# Side-chain replacements in a nanobody against a Bacillota SCP domain-containing protein

Target, an SCP domain-containing protein from Bacillota: MTMLISLSSISAFAAAGTAPTVNSSYEERVVQLVNIERQKNGLPSLHLDRAISDVAGTKSRDMAVNNYFAHYSPTYGMASDMLLKFGITWSTWGENIASGQDTPEIVVSEWMHSPTHKANILSPNFTFIGVGYYVDSSGTPYWTQMFTSDEK

Starting nanobody, numbered sequentially along the chain: QVQLQESGGGLVQAGGSLRLSCTTSGFTFSFYAMSWFRQAPGEEREFVGAISASGGYTDYADSVKGRFTISRDNAKNTFYLQMNSLKTEDTAVYYCAKPEHATDGFLYDSPYYWGQGTQVTVSS

In silico complex, binder last:
């Protein structure tokens, strides 16, 4: 009998996938940590926007399933293109990406120790943030944060 | 297993040039920003420069700006340090370094994986 979906073969392969594929509490925790950093720097908190998080989640999944790590998506273009395709308007925008960090604390700390990423996190020009967390079949996490100015 | 192998070191007169290579294996090279460090005898390891995962952005220590250039070839899993206008104070063991995680910029925390190093000696 070859391996069947209903047999122990599912259990054997399921053991390799221990981390959740998506995690909204991790996404919310990233926003909390970003806002702690902003408060330390005298900046207003960014507002978590679920629609922006859906776009950021799409980006993280896109990078994972299509095996690339870059701001430009071969499928969607830049974050600005993705935001517009999903009905989100902006006057300014930003994107930070990361891969391999297992927790929100690690990824925010590493972004804050990277000047270009820190500049996005601490920009006074942004009002909204969305975060996407996605874990690929190998257990590798992908993180995207997207920032926008005030809604139009 | 992450592997980093430096090559291209040697003896050169002041004002000369050398090109170092770091060949890598055991990870998806194109995802990672990569860095060069150096260590002179009796000194701490110091940052020399870094290159983004795509190769589109570089950063350098003030002491080497304008003289050193980092480049990468993601198809060959290799990145390079071109050192021009070498000075005696550039004498050191040069290390390539990989951060533990990927970002779309530079991590200035200590790198977690190091090569064995290659000696560069600049004579007056």

All structures and outcomes described here were computed predictions, not experimental measurements.

## Round 1: F31→R, A53→G, Y108→F and D109→S

In the binder, F31 of CDR1 lay against target N67, Y68, F69 and Y142, while A53 of CDR2 had no steady contact. In CDR3, Y108 touched target P115 and D109 touched target H113.

Judged against the starting design, these replacements greatly diminished predicted binding. The variant could not be placed confidently on the target, and this round alone could not show which replacement was responsible.

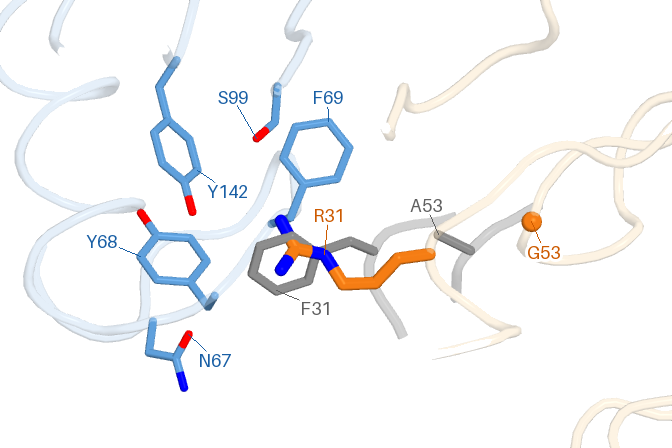
F31→R and A53→G with target N67, Y68, F69 and Y142, showing old side chains in gray, new ones in orange and target residues in blue. Each close-up shows one of several predicted models, with close polar atoms joined by dashes; the description keeps to bonds found in a majority of the models.

## Round 2: D104→G

Binder D104, in CDR3, hydrogen-bonded to target H71, H117 and the backbone of I97, and also touched N96.

With glycine there, the modelled complex seemed far more loosely bound. No reliable pose emerged. Glycine has no side chain, so it probably removed a polar anchor while making the loop more flexible.

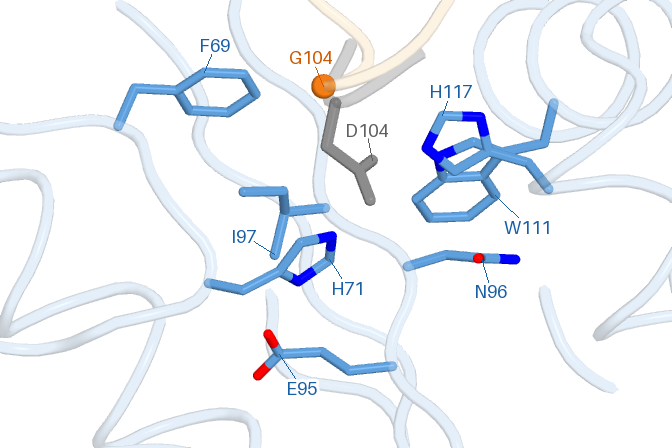
D104→G with target H71, N96, I97 and H117.

## Round 3: D104→Y

The same aspartate, bonded to target H71 and H117, was replaced with tyrosine.

With tyrosine in place, the binder was predicted to bind worse, and its position on the target was uncertain. Tyrosine can form hydrogen bonds, but its hydroxyl sits beyond a bulky ring, which likely suited this site less than a short polar group did.

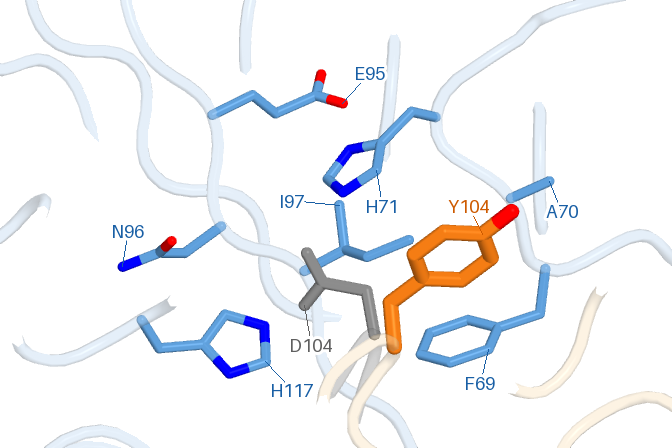
D104→Y with target F69, H71, I97 and H117.

## Round 4: Y57→R

Binder Y57, a CDR2 residue with no consistent target contact, became arginine.

Edited this way, the binder was expected to bind much less strongly. It had no dependable pose, and the contacts did not explain the loss.

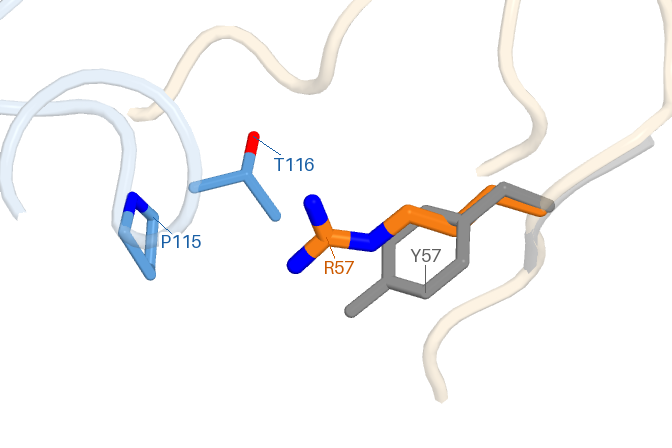
Y57→R, laid onto the earlier design's pose, with target P115 and T116.

## Round 5: F31→R

Binder F31, nestled against target N67, Y68, F69 and Y142, became arginine, this time with no other change.

The predicted interaction suffered badly, and no clear binding arrangement remained. A flexible, charged side chain was probably a poor substitute for a phenyl ring among aromatic neighbours. This replacement could have accounted for the loss in round 1, although that did not clear the others.

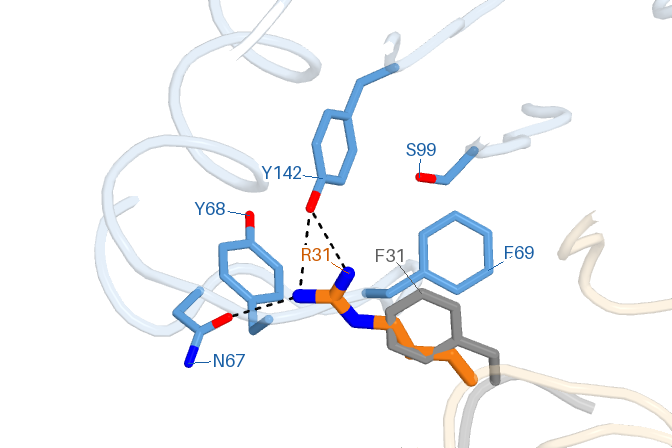
F31→R with target N67, Y68, F69 and Y142.

## Round 6: T103→I

Binder T103, in CDR3, rested against target H117 and was replaced with isoleucine.

The prediction was enhanced binding, and this variant became the best design so far. I103 kept the contact with target H117 and also reached A98. Isoleucine branches as threonine does but is larger and lacks the hydroxyl, so added nonpolar packing was the likely benefit.

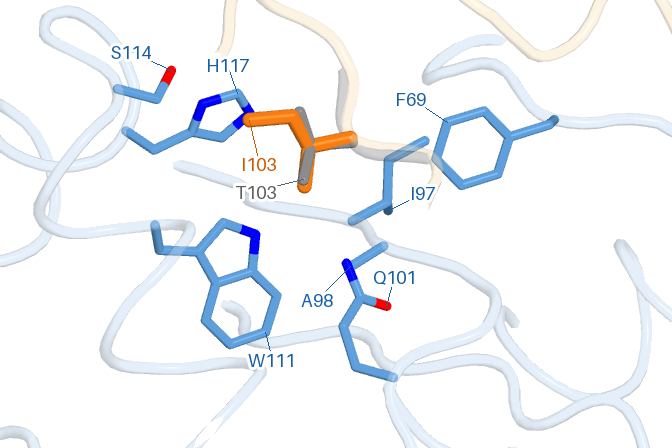
T103→I with target A98, W111 and H117.

## Round 7: F106→I

Binder F106, in CDR3, hydrogen-bonded to target S114 through its backbone and was replaced with isoleucine.

Compared with the best design so far, this improved predicted binding, and I106 was carried forward alongside I103. The bond to target S114 persisted, and binder Y108 gained a backbone-to-backbone hydrogen bond with target H113. Neither side chain at 106 packed steadily against the target, so isoleucine may have acted by adjusting the loop's shape.

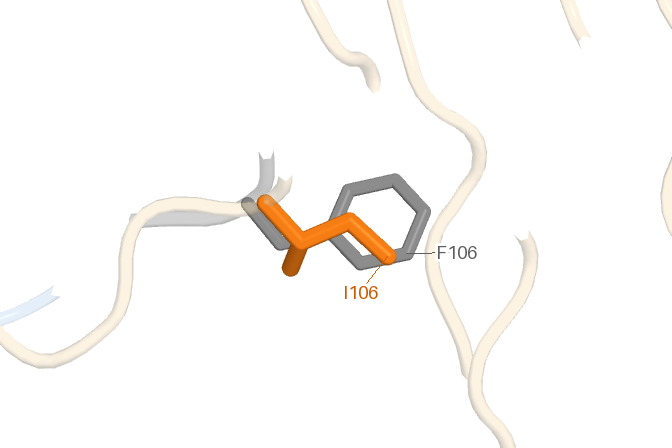
F106→I, with no target residue near enough to be drawn.

## Round 8: F31→L, H101→A, A102→F and I106→G

Binder F31 touched target Y68, F69 and Y142. In CDR3, H101 lay against target G100 and Q101 and hydrogen-bonded to E110. Binder A102 touched target F69 and bonded through its backbone to S99 and Q101, while binder I106 held its backbone bond to target S114.

With these replacements, the computed complex seemed much more loosely bound and had no well-defined pose. Lost contacts, crowding at 102 or a floppier loop could each have contributed.

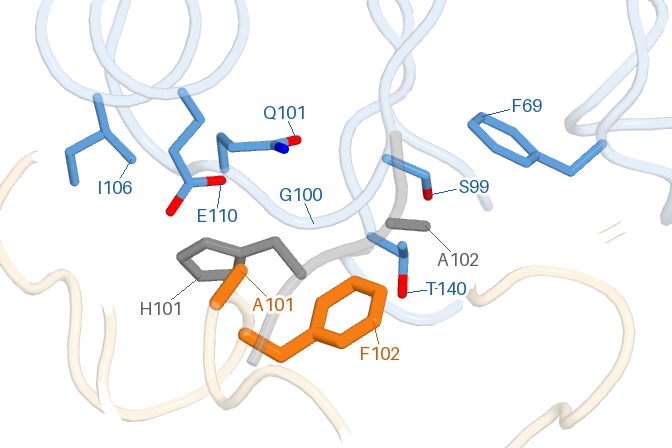
H101→A and A102→F, laid onto the earlier design's pose, with target F69, S99, Q101 and E110.

## Round 9: F31→W, H101→Q, I106→H and D109→L

Binder F31 sat in the target's aromatic patch, H101 bonded to target E110, I106 bonded to target S114, and D109 touched target H113.

With the new set in place, the binder was predicted to bind far worse. No trustworthy pose was found. Tryptophan may have been too large, or glutamine an inadequate stand-in for the histidine ring, but neither was tested alone.

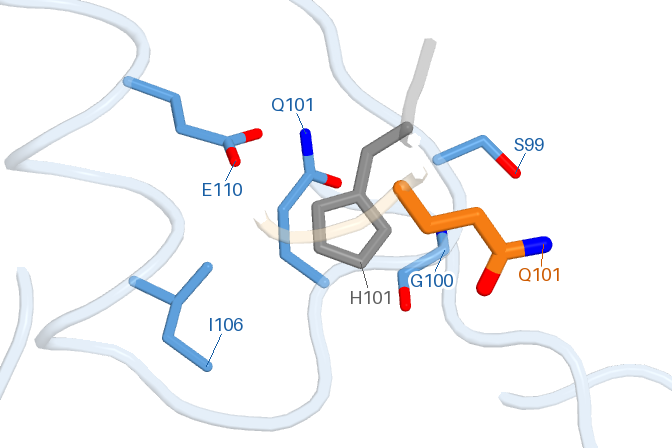
H101→Q, laid onto the earlier design's pose, with target G100, Q101 and E110.

## Round 10: F31→D, I103→V, I106→V and Y108→F

Binder F31 met the aromatic patch, I103 touched target A98, W111 and H117, and I106 bonded to target S114. Binder Y108 lay on target P115 and paired its backbone with that of H113.

So edited, the binder was expected to bind far less strongly, and its placement was unresolved. Putting a charged aspartate among aromatic rings was the most drastic change chemically, but the milder replacements might also have mattered.

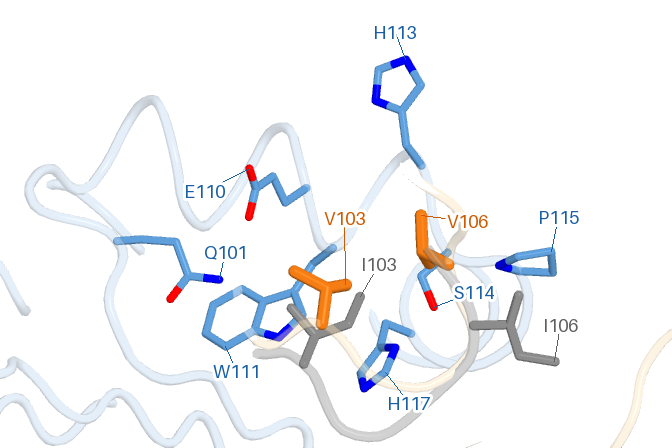
I103→V and I106→V, laid onto the earlier design's pose, with target W111, S114 and H117.

## Round 11: H101→Q, I103→L, D104→A and L107→I

Within CDR3, H101 bonded to target E110, and I103 touched target A98, W111 and H117. Binder D104 bonded to target H71 and, through its backbone, to H117, while binder L107 leaned on target E110 and H113.

The modelled interaction suffered heavily, leaving no convincing pose. Alanine could not supply the side-chain bond to target H71, a plausible cost that could not be separated from the other changes.

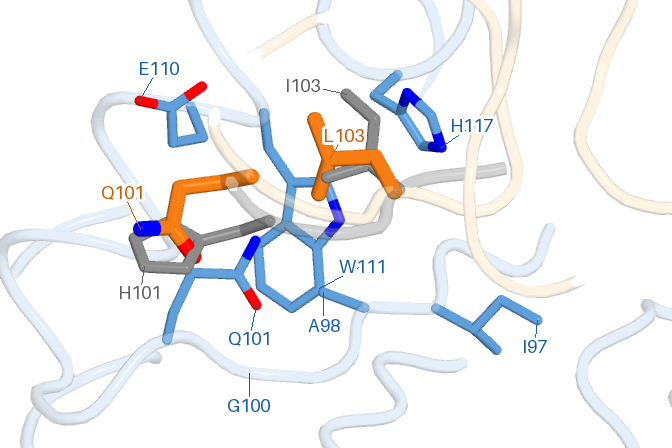
I103→L and H101→Q with target A98, Q101, E110, W111 and H117.

## Round 12: D109→S

Binder D109, which lay against target H113, became serine.

The prediction was reduced binding. S109 still touched target H113, so the contacts did not explain the difference. Aspartate's negative charge may have been useful beside the histidine.

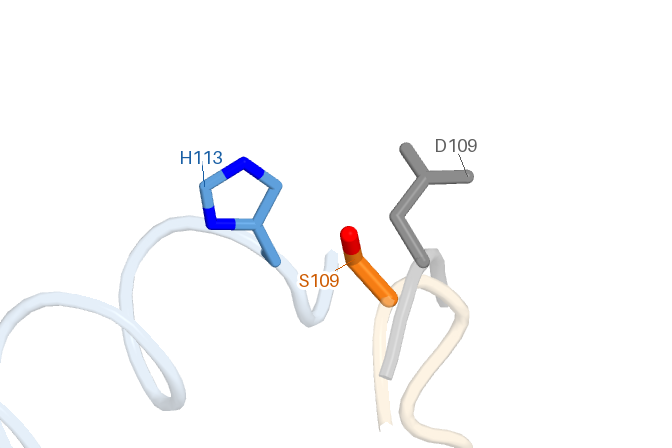
D109→S with target H113.

## Round 13: Y108→N

Binder Y108, resting on target P115 and backbone-bonded to H113, became asparagine.

Relative to the best design so far, this diminished predicted binding. N108 retained both interactions, but its small amide probably covered the proline less well than a broad aromatic ring had.

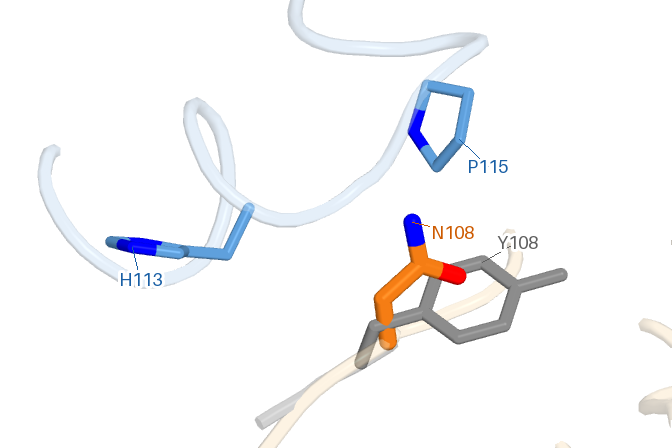
Y108→N with target H113 and P115.

## Round 14: F31→L

Binder F31, in contact with target Y68, F69 and Y142, was replaced with leucine alone.

The modelled complex seemed far more loosely bound. L31 touched target F69 but lost Y68 and Y142. Hydrophobic character was apparently not enough, and the patch seemed to need the reach and flat face of the phenyl ring.

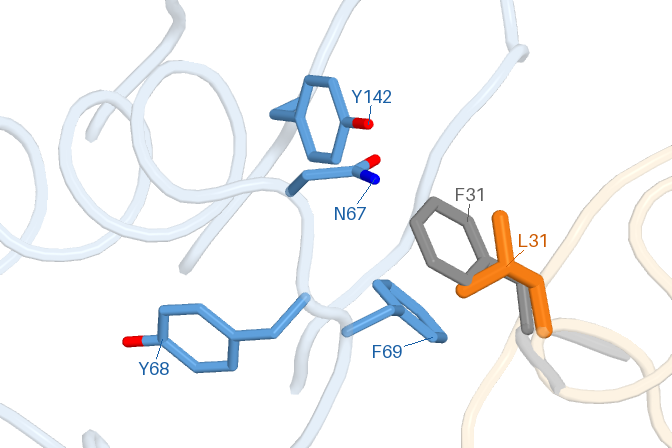
F31→L with target N67, Y68, F69 and Y142.

## Round 15: A53→G, D104→N, S110→T and P111→K

Binder D104 bonded to target H71 and H117 and touched I97. Binder A53 in CDR2, and S110 and P111 in CDR3, had no lasting target contacts.

With these replacements in place, the binder was predicted to bind better, and all were kept. N104 retained the bond to target H71, the backbone bond to H117 and the contact with I97, and also touched F69. Binder T110 gained a hydrogen bond to target E110, while G53 and K111 made no steady contact. The new interactions may have helped, but no single replacement could be credited.

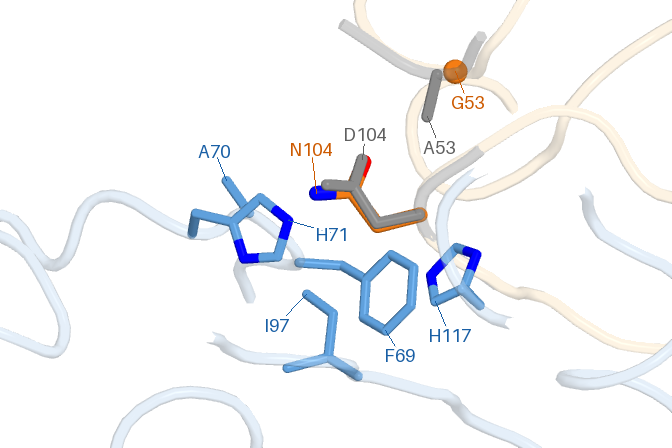
D104→N and A53→G with target F69, H71, I97 and H117.

## The resulting design

The best design overall came from round 15 and carried A53→G, T103→I, D104→N, F106→I, S110→T and P111→K. Its interface was modelled with confidence, and its predicted binding was far better than that of the starting nanobody.

Final sequence: QVQLQESGGGLVQAGGSLRLSCTTSGFTFSFYAMSWFRQAPGEEREFVGAISGSGGYTDYADSVKGRFTISRDNAKNTFYLQMNSLKTEDTAVYYCAKPEHAINGILYDTKYYWGQGTQVTVSS

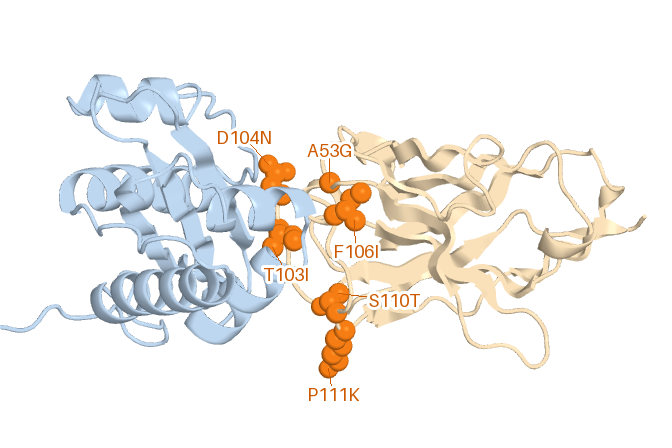
The whole final complex, with the target in pale blue, the binder in pale orange and side chains that differ from the start as orange spheres.

## What this target wanted from a binder

The predictions favored phenylalanine at binder position 31, set against target Y68, F69 and Y142, with CDR3 carrying the rest of the interface. There they favored nonpolar isoleucine at 103, against target A98 and H117, and a short hydrogen-bonding side chain at 104, aspartate or asparagine, facing target H71. Isoleucine was preferred to phenylalanine at 106, tyrosine to asparagine at 108, and aspartate to serine at 109.

The best design also placed binder H101, L107 and T110 around target E110, and paired the backbone of binder A102 with target S99. None of these positions was varied alone, so their side-chain needs were less certain.

The predictions argued against arginine or leucine at 31, glycine or tyrosine at 104, and arginine at 57, even though Y57 had no steady contact with the target. Every combination that replaced F31 or H101 also fared far worse in the models.